Mutating a minibinder against a bacterial antibiotic biosynthesis monooxygenase

The starting design is an 89-residue minibinder that rests its second and third helices against a bacterial antibiotic biosynthesis monooxygenase.

Target sequence: MAFVRIGQFRALPDTTEQLRAVYEAEAIPAIRAANGNISAVLLQQHQARDTFMAITVWSTAEDAERYDRSGEAAAMVDKIRFAFAGPPSLSTYQAFGIPQQA

Starting design: GPPFRFDDSNARDIDRSFRRLGLSERRKAAIAESVDEMEEDVDDETLVQAVFVYLPVDPEAVRAEIRDPGAREEAKRRLLEALRAALAQ

A model of the two together, with the target as the first chain:
Amino acid sequence: MAFVRIGQFRALPDTTEQLRAVYEAEAIPAIRAANGNISAVLLQQHQARDTFMAITVWSTAEDAERYDRSGEAAAMVDKIRFAFAGPPSLSTYQAFGIPQQA
Amino acid sequence: GPPFRFDDSNARDIDRSFRRLGLSERRKAAIAESVDEMEEDVDDETLVQAVFVYLPVDPEAVRAEIRDPGAREEAKRRLLEALRAALAQ
């Protein structure tokens, strides 16, 4: 079963373009390189432009936990910490219907 | 790693970090809104992430500390007080 992590957060005013650029250039490639990662995406809410949702999809919860324990997740937070107006709201899901590699 | 306990050095680290960032009034207001929301209601994991966002500490150590309800409420109180104090400067 695929395991999904979602972090929703608000960015400080006037930091959203830099946040998106750093996330796309650095976070997404690093997460996608981690064993078991299926996808990594950053959503910006269409109207409330300071609201973001970071979604990562993993083959297993163990793969996601391994990424966290590696210190790579913490290193990524350090790169984007400048933009947080407050903490992310974190949630995790089992996903049904997500294709896995055959 | 050592167990996490929110203390005066953490409050000083937050204050130093905010001074280094040079927050505009708009940015202070955005953080203040987040502080007010957390004071009204915050779940355990969001509290862990709040400590981690503002301090370079191990979120697992924070998670372990706040399993105790008294320690949880103390960590929340101290974090919010430190954030408000840093915003006031």
């Amino acid at each position: 079963m695929a395991f999904v992590r979602i972090g929703q957060f608000r960015a400080l005013p006037d930091t959203t373009e830099q946040l998106r650029a750093v996330y796309e250039a650095e976070a997404i490639p690093a997460i996608r390189a981690a064993n078991g990662n299926i996808s990594a995406v950053l959503l910006q809410q269409h109207q409330a432009r300071d609201t973001f949702m970071a979604i990562t999809v993993w083959s297993t919860a163990e793969d996601a936990e391994r990424y966290d324990r590696s210190g790579e997740a913490a290193a990524m937070v350090d790169k984007i910490r400048f933009a947080f107006a407050g903490p992310p709201s974190l949630s995790t899901y089992q996903a049904f219907g997500i294709p896995q590699q055959a | 790693g050592p167990p996490f306990r929110f203390d005066d050095s953490n409050a000083r680290d937050i204050d130093r970090s905010f001074r280094r960032l040079g927050l505009s009034e708009r940015r202070k207001a955005a953080i203040a809104e987040s502080v007010d929301e957390m004071e009204e209601d915050v779940d355990d994991e969001t509290l862990v992430q709040a400590v981690f966002v503002y301090l370079p500490v191990d979120p697992e150590a924070v998670r372990a500390e706040i399993r105790d309800p008294g320690a949880r409420e103390e960590a929340k109180r101290r974090l919010l007080e430190a954030l408000r104090a840093a915003l006031a400067q």

Binder helix 2 lies along the target loop carrying Leu12 and Pro13, with salt bridges to target Arg10 and Asp14. Helix 3 covers the target loop from Phe84 to Pro88 and reaches the helical residues Ala74, Val77 and Arg81. All structures and outcomes here come from computational predictions of the interface, not from measurements. Each step begins from the best design so far, and its mutations carry forward only if they improve on it.

1. Is S34M predicted to raise, lower or preserve binding? Result: It lowers it sharply. Binder Ser34 in helix 2 only brushes target Arg10, Ala85, Gly86 and Pro87. With methionine, the complex cannot be modelled reliably, perhaps because the longer side chain has no room.

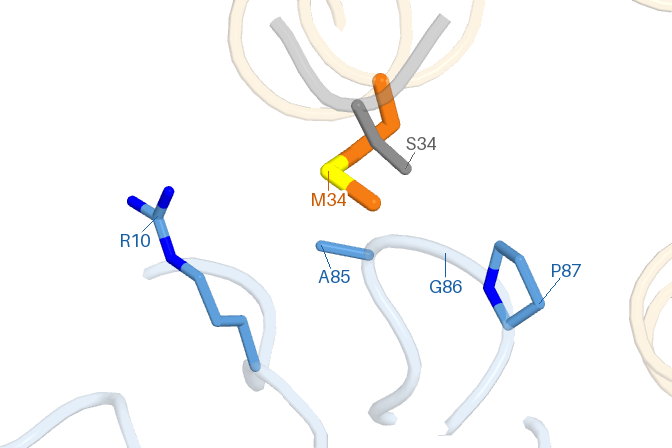
S34M beside target Arg10, Ala85, Gly86 and Pro87, with the old side chain gray, the new one orange and target residues blue. The close-ups each come from a single predicted structure, whose polar contacts are dashed; some don't hold up in repeat predictions, and the text doesn't count them.

2. Is the A50W and F52M variant expected to bind more or less avidly than the best design so far? Result: Less avidly. In helix 3, binder Ala50 rests on target Pro87, and binder Phe52 on target Ala74 and Val77. The variant's placement is uncertain, and either crowding by tryptophan or loss of the phenyl ring could be responsible.

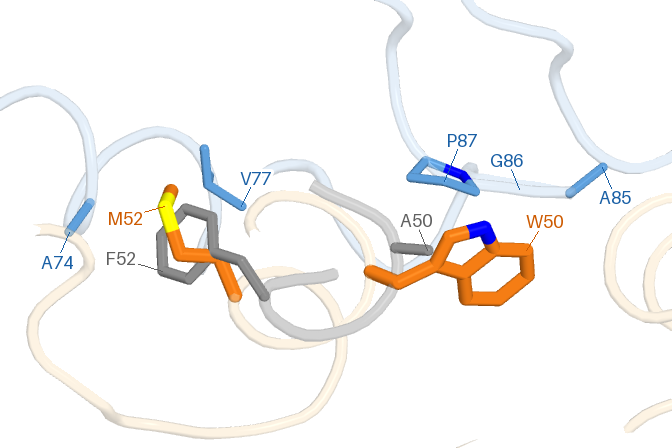
A50W and F52M with target Ala74, Val77 and Pro87.

3. What is the predicted verdict on T46M with V53D: tighter, looser or the same? Result: Much looser. Binder Thr46 contacts target Pro87, while binder Val53 lies against target Phe84 and makes a backbone hydrogen bond to Arg81. No dependable complex emerges. Burying a charge beside Phe84 is plausibly costly, though T46M may contribute.

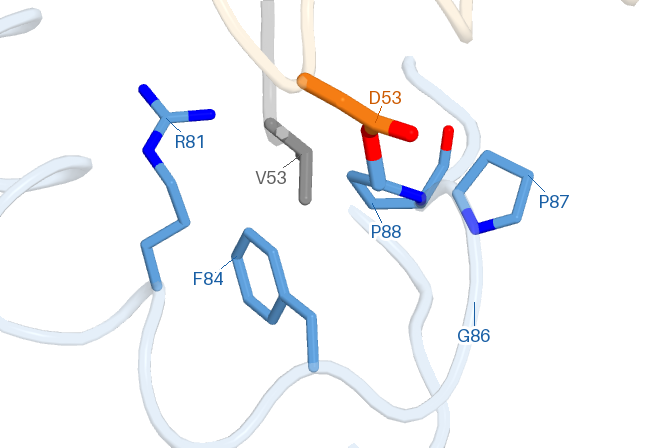
V53D with target Arg81, Phe84 and Pro87.

4. Is the design predicted to be a worse binder after S34N and F52W? Result: Yes, it is worse. Both enlarge a binder side chain, the first near target Ala85 to Pro87 and the second against target Ala74 and Val77. The new contacts are uncertain, and this step cannot separate the mutations.

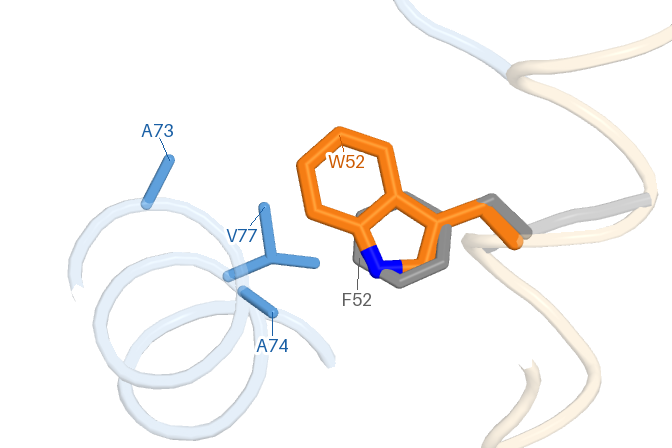
F52W with target Ala73, Ala74 and Val77.

5. Does A30E raise, lower or preserve modelled binding? Result: It lowers it greatly. Binder Ala30 in helix 2 grazes target Leu12, Pro13 and Ala85. The variant finds no convincing fit, suggesting that a longer, charged side chain is unwelcome among these nonpolar neighbours.

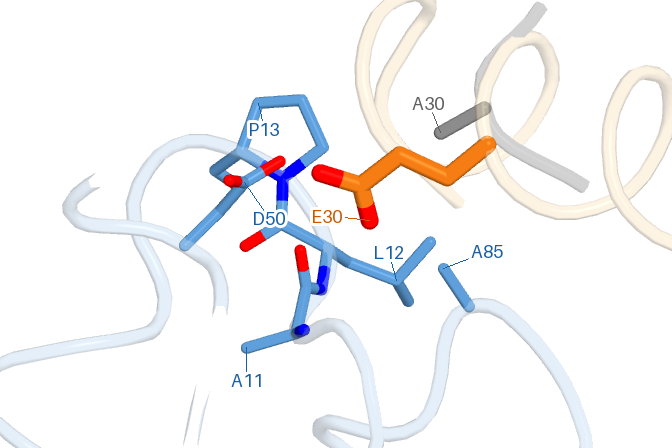
A30E, laid onto the earlier design's pose, with target Leu12, Pro13, Asp50 and Ala85.

6. Do R26N and L55D make predicted binding more or less avid? Result: Far less avid. Binder Arg26 leans on target Pro13 and forms a salt bridge with Asp14, while Leu55, in a binder loop, skims target Arg81. The variant cannot be placed with confidence. Neutral asparagine cannot keep the salt bridge, which may explain part of the loss.

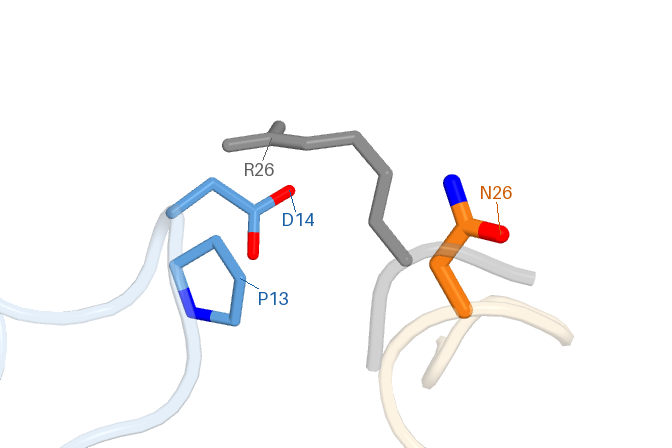
R26N with target Pro13 and Asp14.

7. Is computed binding tighter, looser or the same with D15L and Q49M? Result: Tighter, and both carry forward. Binder position 15 in helix 1 has no lasting target contact before or after. Binder Met49 lies against target Pro88 and Leu90, as Gln49 did. A nonpolar side chain probably suits that patch better, but neither mutation is tested alone.

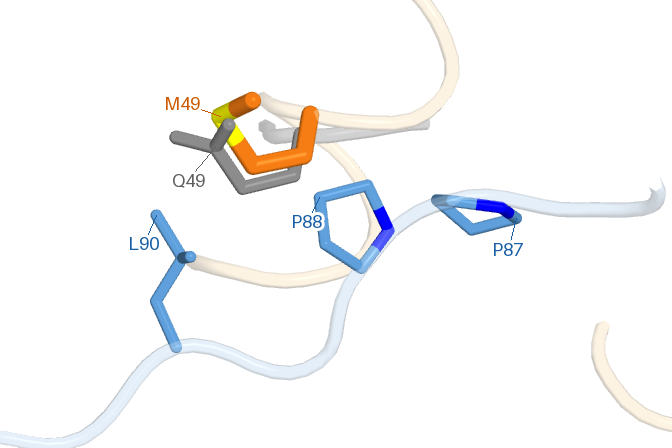
Q49M with target Pro87, Pro88 and Leu90.

8. Is the design expected to bind worse after D13Y and S17Y? Result: No, about the same, so neither is kept. Both binder positions lie in helix 1 and begin without consistent target contact. Tyr13 gains none, and Tyr17 only brushes target Arg81 and Phe82, apparently too lightly to matter.

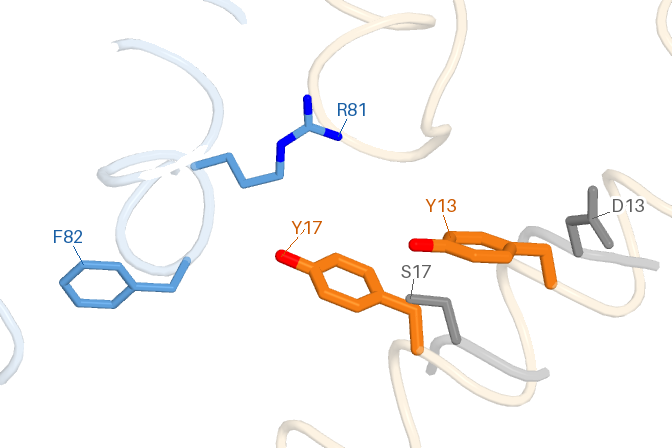
D13Y and S17Y with target Arg81 and Phe82.

9. Are Y54F and E65Y predicted to raise, lower or preserve binding? Result: They lower it sharply. In the best design so far, binder Tyr54 lightly touches target Ala85 and Gly86, and binder Glu65 in helix 4 makes no steady contact. The variant has no reliable placement, and these sparse contacts do not explain the loss.

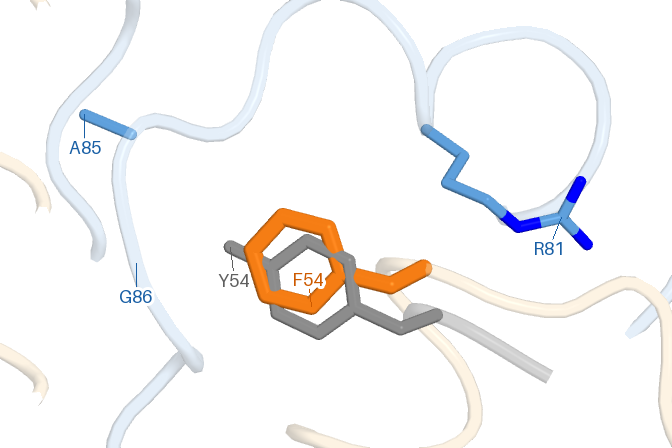
Y54F with target Arg81, Ala85 and Gly86.

10. Is the S34Y and E37D variant modelled to bind more or less avidly? Result: Far less avidly. Binder Ser34 sits close to target Ala85 to Pro87, and binder Glu37 forms a salt bridge with target Arg10. No trustworthy complex results. The tyrosine may crowd the loop, or the shorter aspartate may fall short of the arginine.

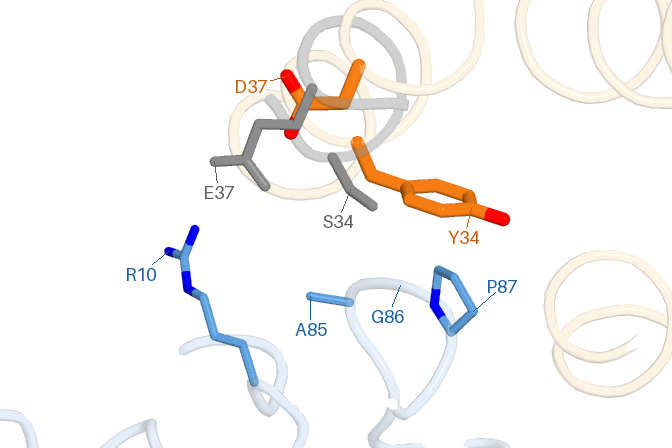
S34Y and E37D with target Arg10, Ala85, Gly86 and Pro87.

11. What is the predicted verdict on I31R with E37F: tighter, looser or the same? Result: Much looser. Binder Arg31 keeps the contact with target Leu12 and adds a hydrogen bond to the Phe84 backbone, but binder Phe37 gives up the salt bridge to target Arg10. Binder Glu45 and Thr46 also leave target Leu90 and Pro87, respectively. These losses may outweigh the new bond.

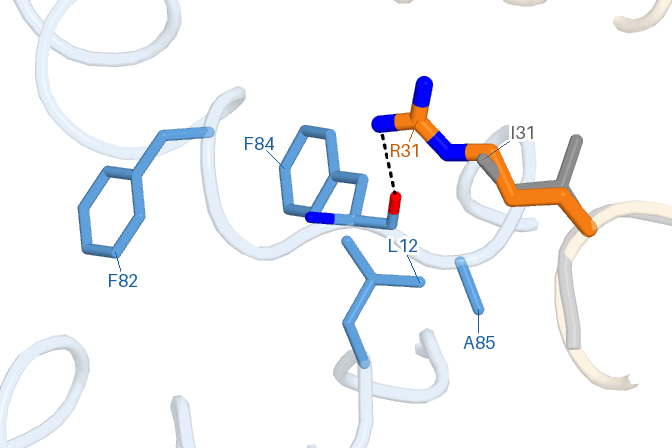
I31R with target Leu12, Phe84 and Ala85.

12. Is predicted binding worse after M38L and F52R? Result: Yes, far worse. Binder Leu38 barely reaches target Pro87, where Met38 rested. Binder Arg52 still meets target Ala74 and Val77 and gains a salt bridge to Asp78, but trades the backbone hydrogen bond to target Arg81 for a like charge beside it. Despite other new contacts, binder Glu45 and Thr46 again lose their hold. Repulsion and poorer packing may both contribute.

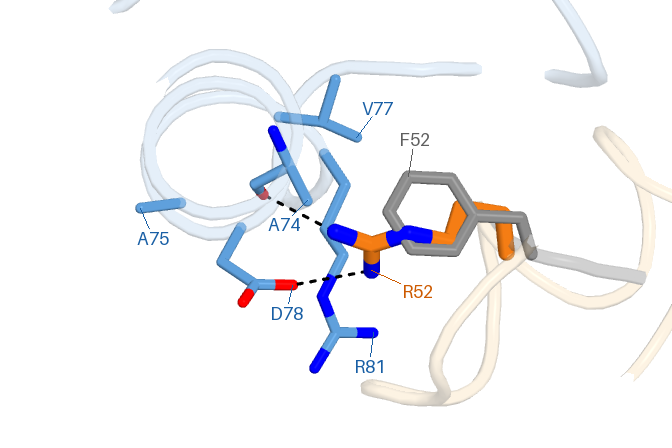
F52R with target Ala74, Val77, Asp78 and Arg81.

13. Does R27Q raise, lower or preserve computed binding? Result: It raises it, and carries forward. Like the arginine, binder Gln27 in helix 2 lies against target Leu12 and Pro13 and hydrogen-bonds to the Pro13 backbone. The positive charge seems dispensable, but the unchanged contacts leave the gain unexplained.

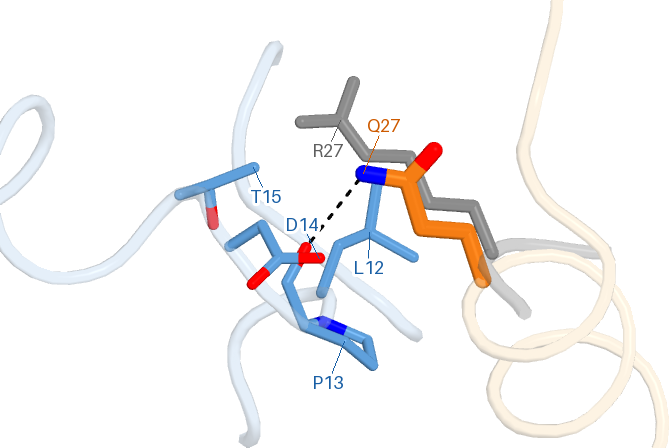
R27Q with target Leu12, Pro13 and Asp14.

14. Is the F52W variant expected to bind more or less avidly? Result: About equally, so Phe52 stays. Binder Trp52 keeps target Val77 but loses Ala74 and the backbone hydrogen bond to Arg81. Binder Tyr54 also loses a hydrogen bond to the target Ala85 backbone. The larger ring may compensate, and its tolerance here hints that S34N drove the loss in step 4.

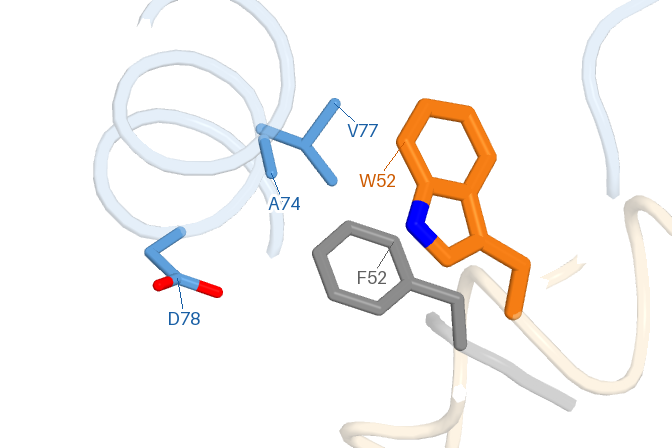
F52W with target Ala74, Val77 and Asp78.

15. Is modelled binding tighter, looser or the same with S17Y and Y54F? Result: Tighter, and both carry forward. Unlike serine, binder Tyr17 lies against target Arg81 and hydrogen-bonds to its backbone, and binder Leu21 now meets target Phe82. Binder Phe54 exchanges the hydrogen bond to target Ala85 for contact with Gly86. Engaging helix 1 may help, but neither mutation earns sole credit, and each fares differently with another partner in steps 8 and 9.

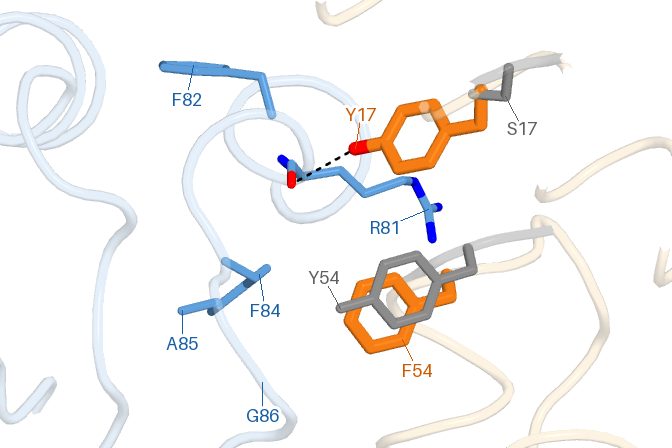
S17Y and Y54F with target Arg81, Phe82, Ala85 and Gly86.

16. Is the design predicted to be a worse binder after L21G? Result: Yes, far worse. Glycine removes the binder side chain that rests on target Phe82, and its flexibility may also weaken helix 1. A new contact between binder Met49 and target Val77 does not make up the difference.

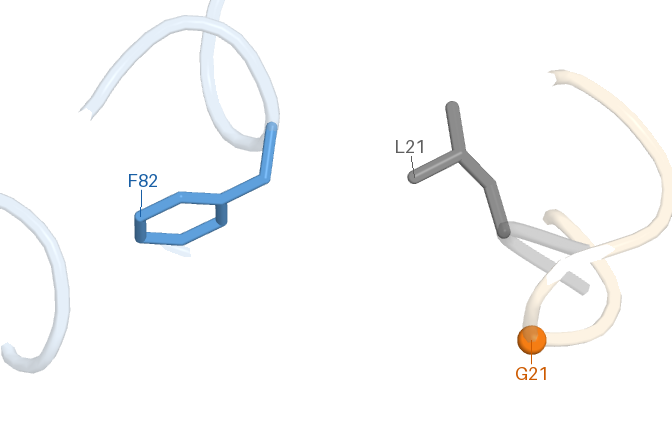
L21G with target Phe82.

17. Is A30I expected to raise, lower or preserve binding? Result: It lowers it. Binder Ala30 rests on target Pro13, and isoleucine also reaches Arg10 and Leu12. However, binder Arg26 loses its salt bridge to target Asp14, and binder Ile31 and Phe54 leave target Ala85 and Gly86, respectively. The added bulk may wedge the surfaces apart.

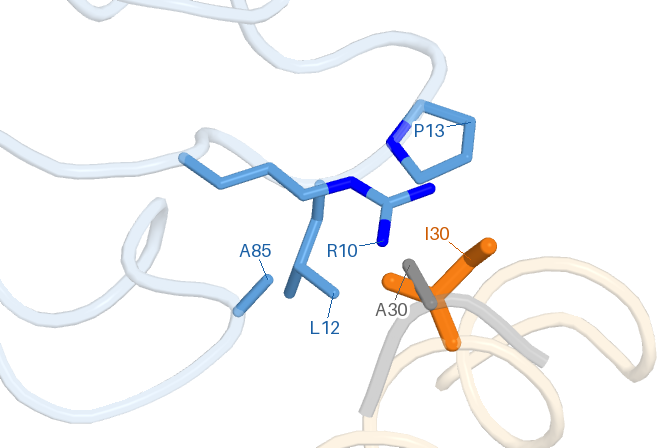
A30I with target Arg10, Leu12, Pro13 and Ala85.

18. Does M38F make predicted binding more or less avid? Result: Less avid. Binder Met38 fits against target Pro87, which phenylalanine only grazes. Binder Tyr17 loses its hydrogen bond to target Arg81, and binder Phe54 leaves target Gly86. Flexible methionine may fit where a rigid ring cannot.

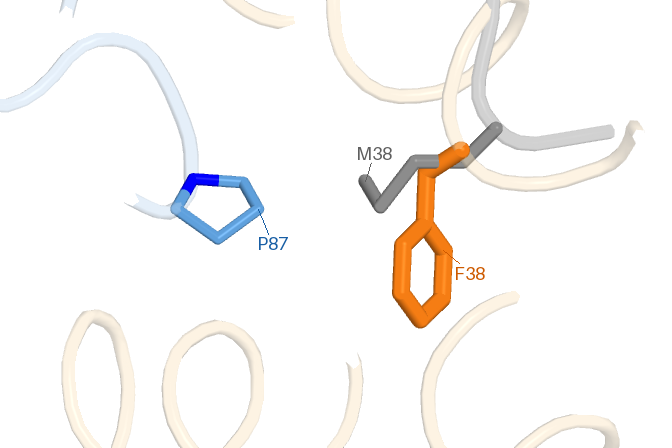
M38F with target Pro87.

19. What is the computed verdict on I31Y with T46D: tighter, looser or the same? Result: Much looser. Binder Tyr31 keeps the contacts with target Leu12 and Ala85, while binder Asp46 swaps contact with target Pro87 for a hydrogen bond to Ser89. Binder Val53 gains target Pro88, but binder Glu33 loses its salt bridge to target Arg10, and binder Phe54 leaves target Gly86. Either mutation may shift how the binder sits.

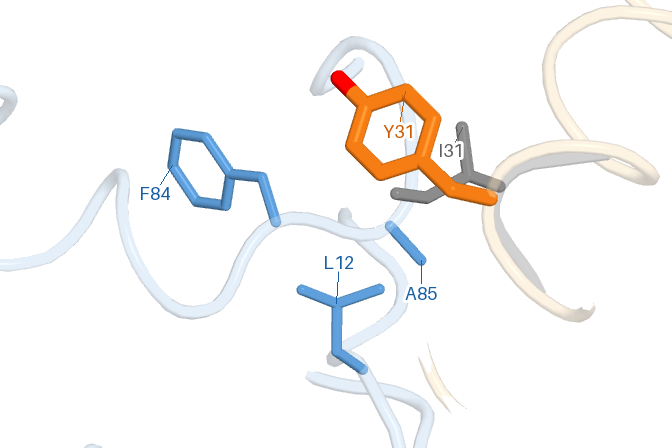
I31Y with target Leu12, Phe84 and Ala85.

The best design overall carries D15L, S17Y, R27Q, Q49M and Y54F. Its interface is modelled with confidence, and it is predicted to bind far better than the starting design.

Final design: GPPFRFDDSNARDILRYFRRLGLSERQKAAIAESVDEMEEDVDDETLVMAVFVFLPVDPEAVRAEIRDPGAREEAKRRLLEALRAALAQ

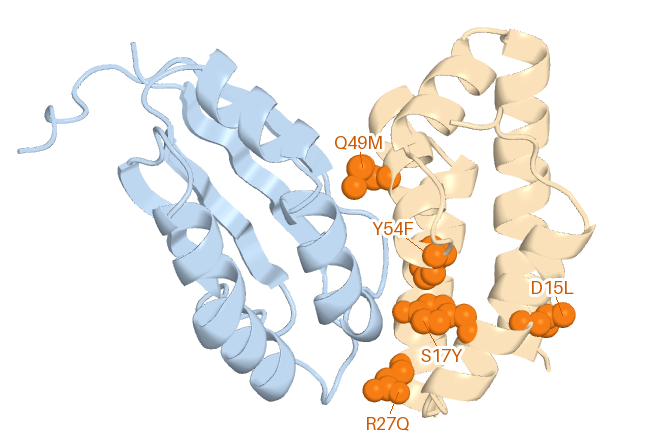
The final complex, with the target pale blue, the binder pale orange and side chains that differ from the start as orange spheres.

Against this target, the predictions favor a largely nonpolar interface supported by salt bridges and backbone hydrogen bonds. Binder Met38, Thr46, Met49, Ala50, Val53 and Phe54 cover the target from Phe84 to Leu90, and an aromatic ring at binder position 52 meets target Val77. From helix 1, Tyr17 and Leu21 engage target Arg81 and Phe82. In helix 2, neutral Gln27 and aliphatic Ile31 meet target Leu12, while binder Arg26 and Glu33 complement the charges of target Asp14 and Arg10.

The predictions also favor keeping binder positions 30 and 34 small, and disfavor stripping the side chain from position 21 or placing phenylalanine at 38. New charges at binder positions 31, 46, 52, 53 and 55 look risky, although each is tried only alongside another mutation. An added contact appears to be worth little when it displaces those the binder already makes.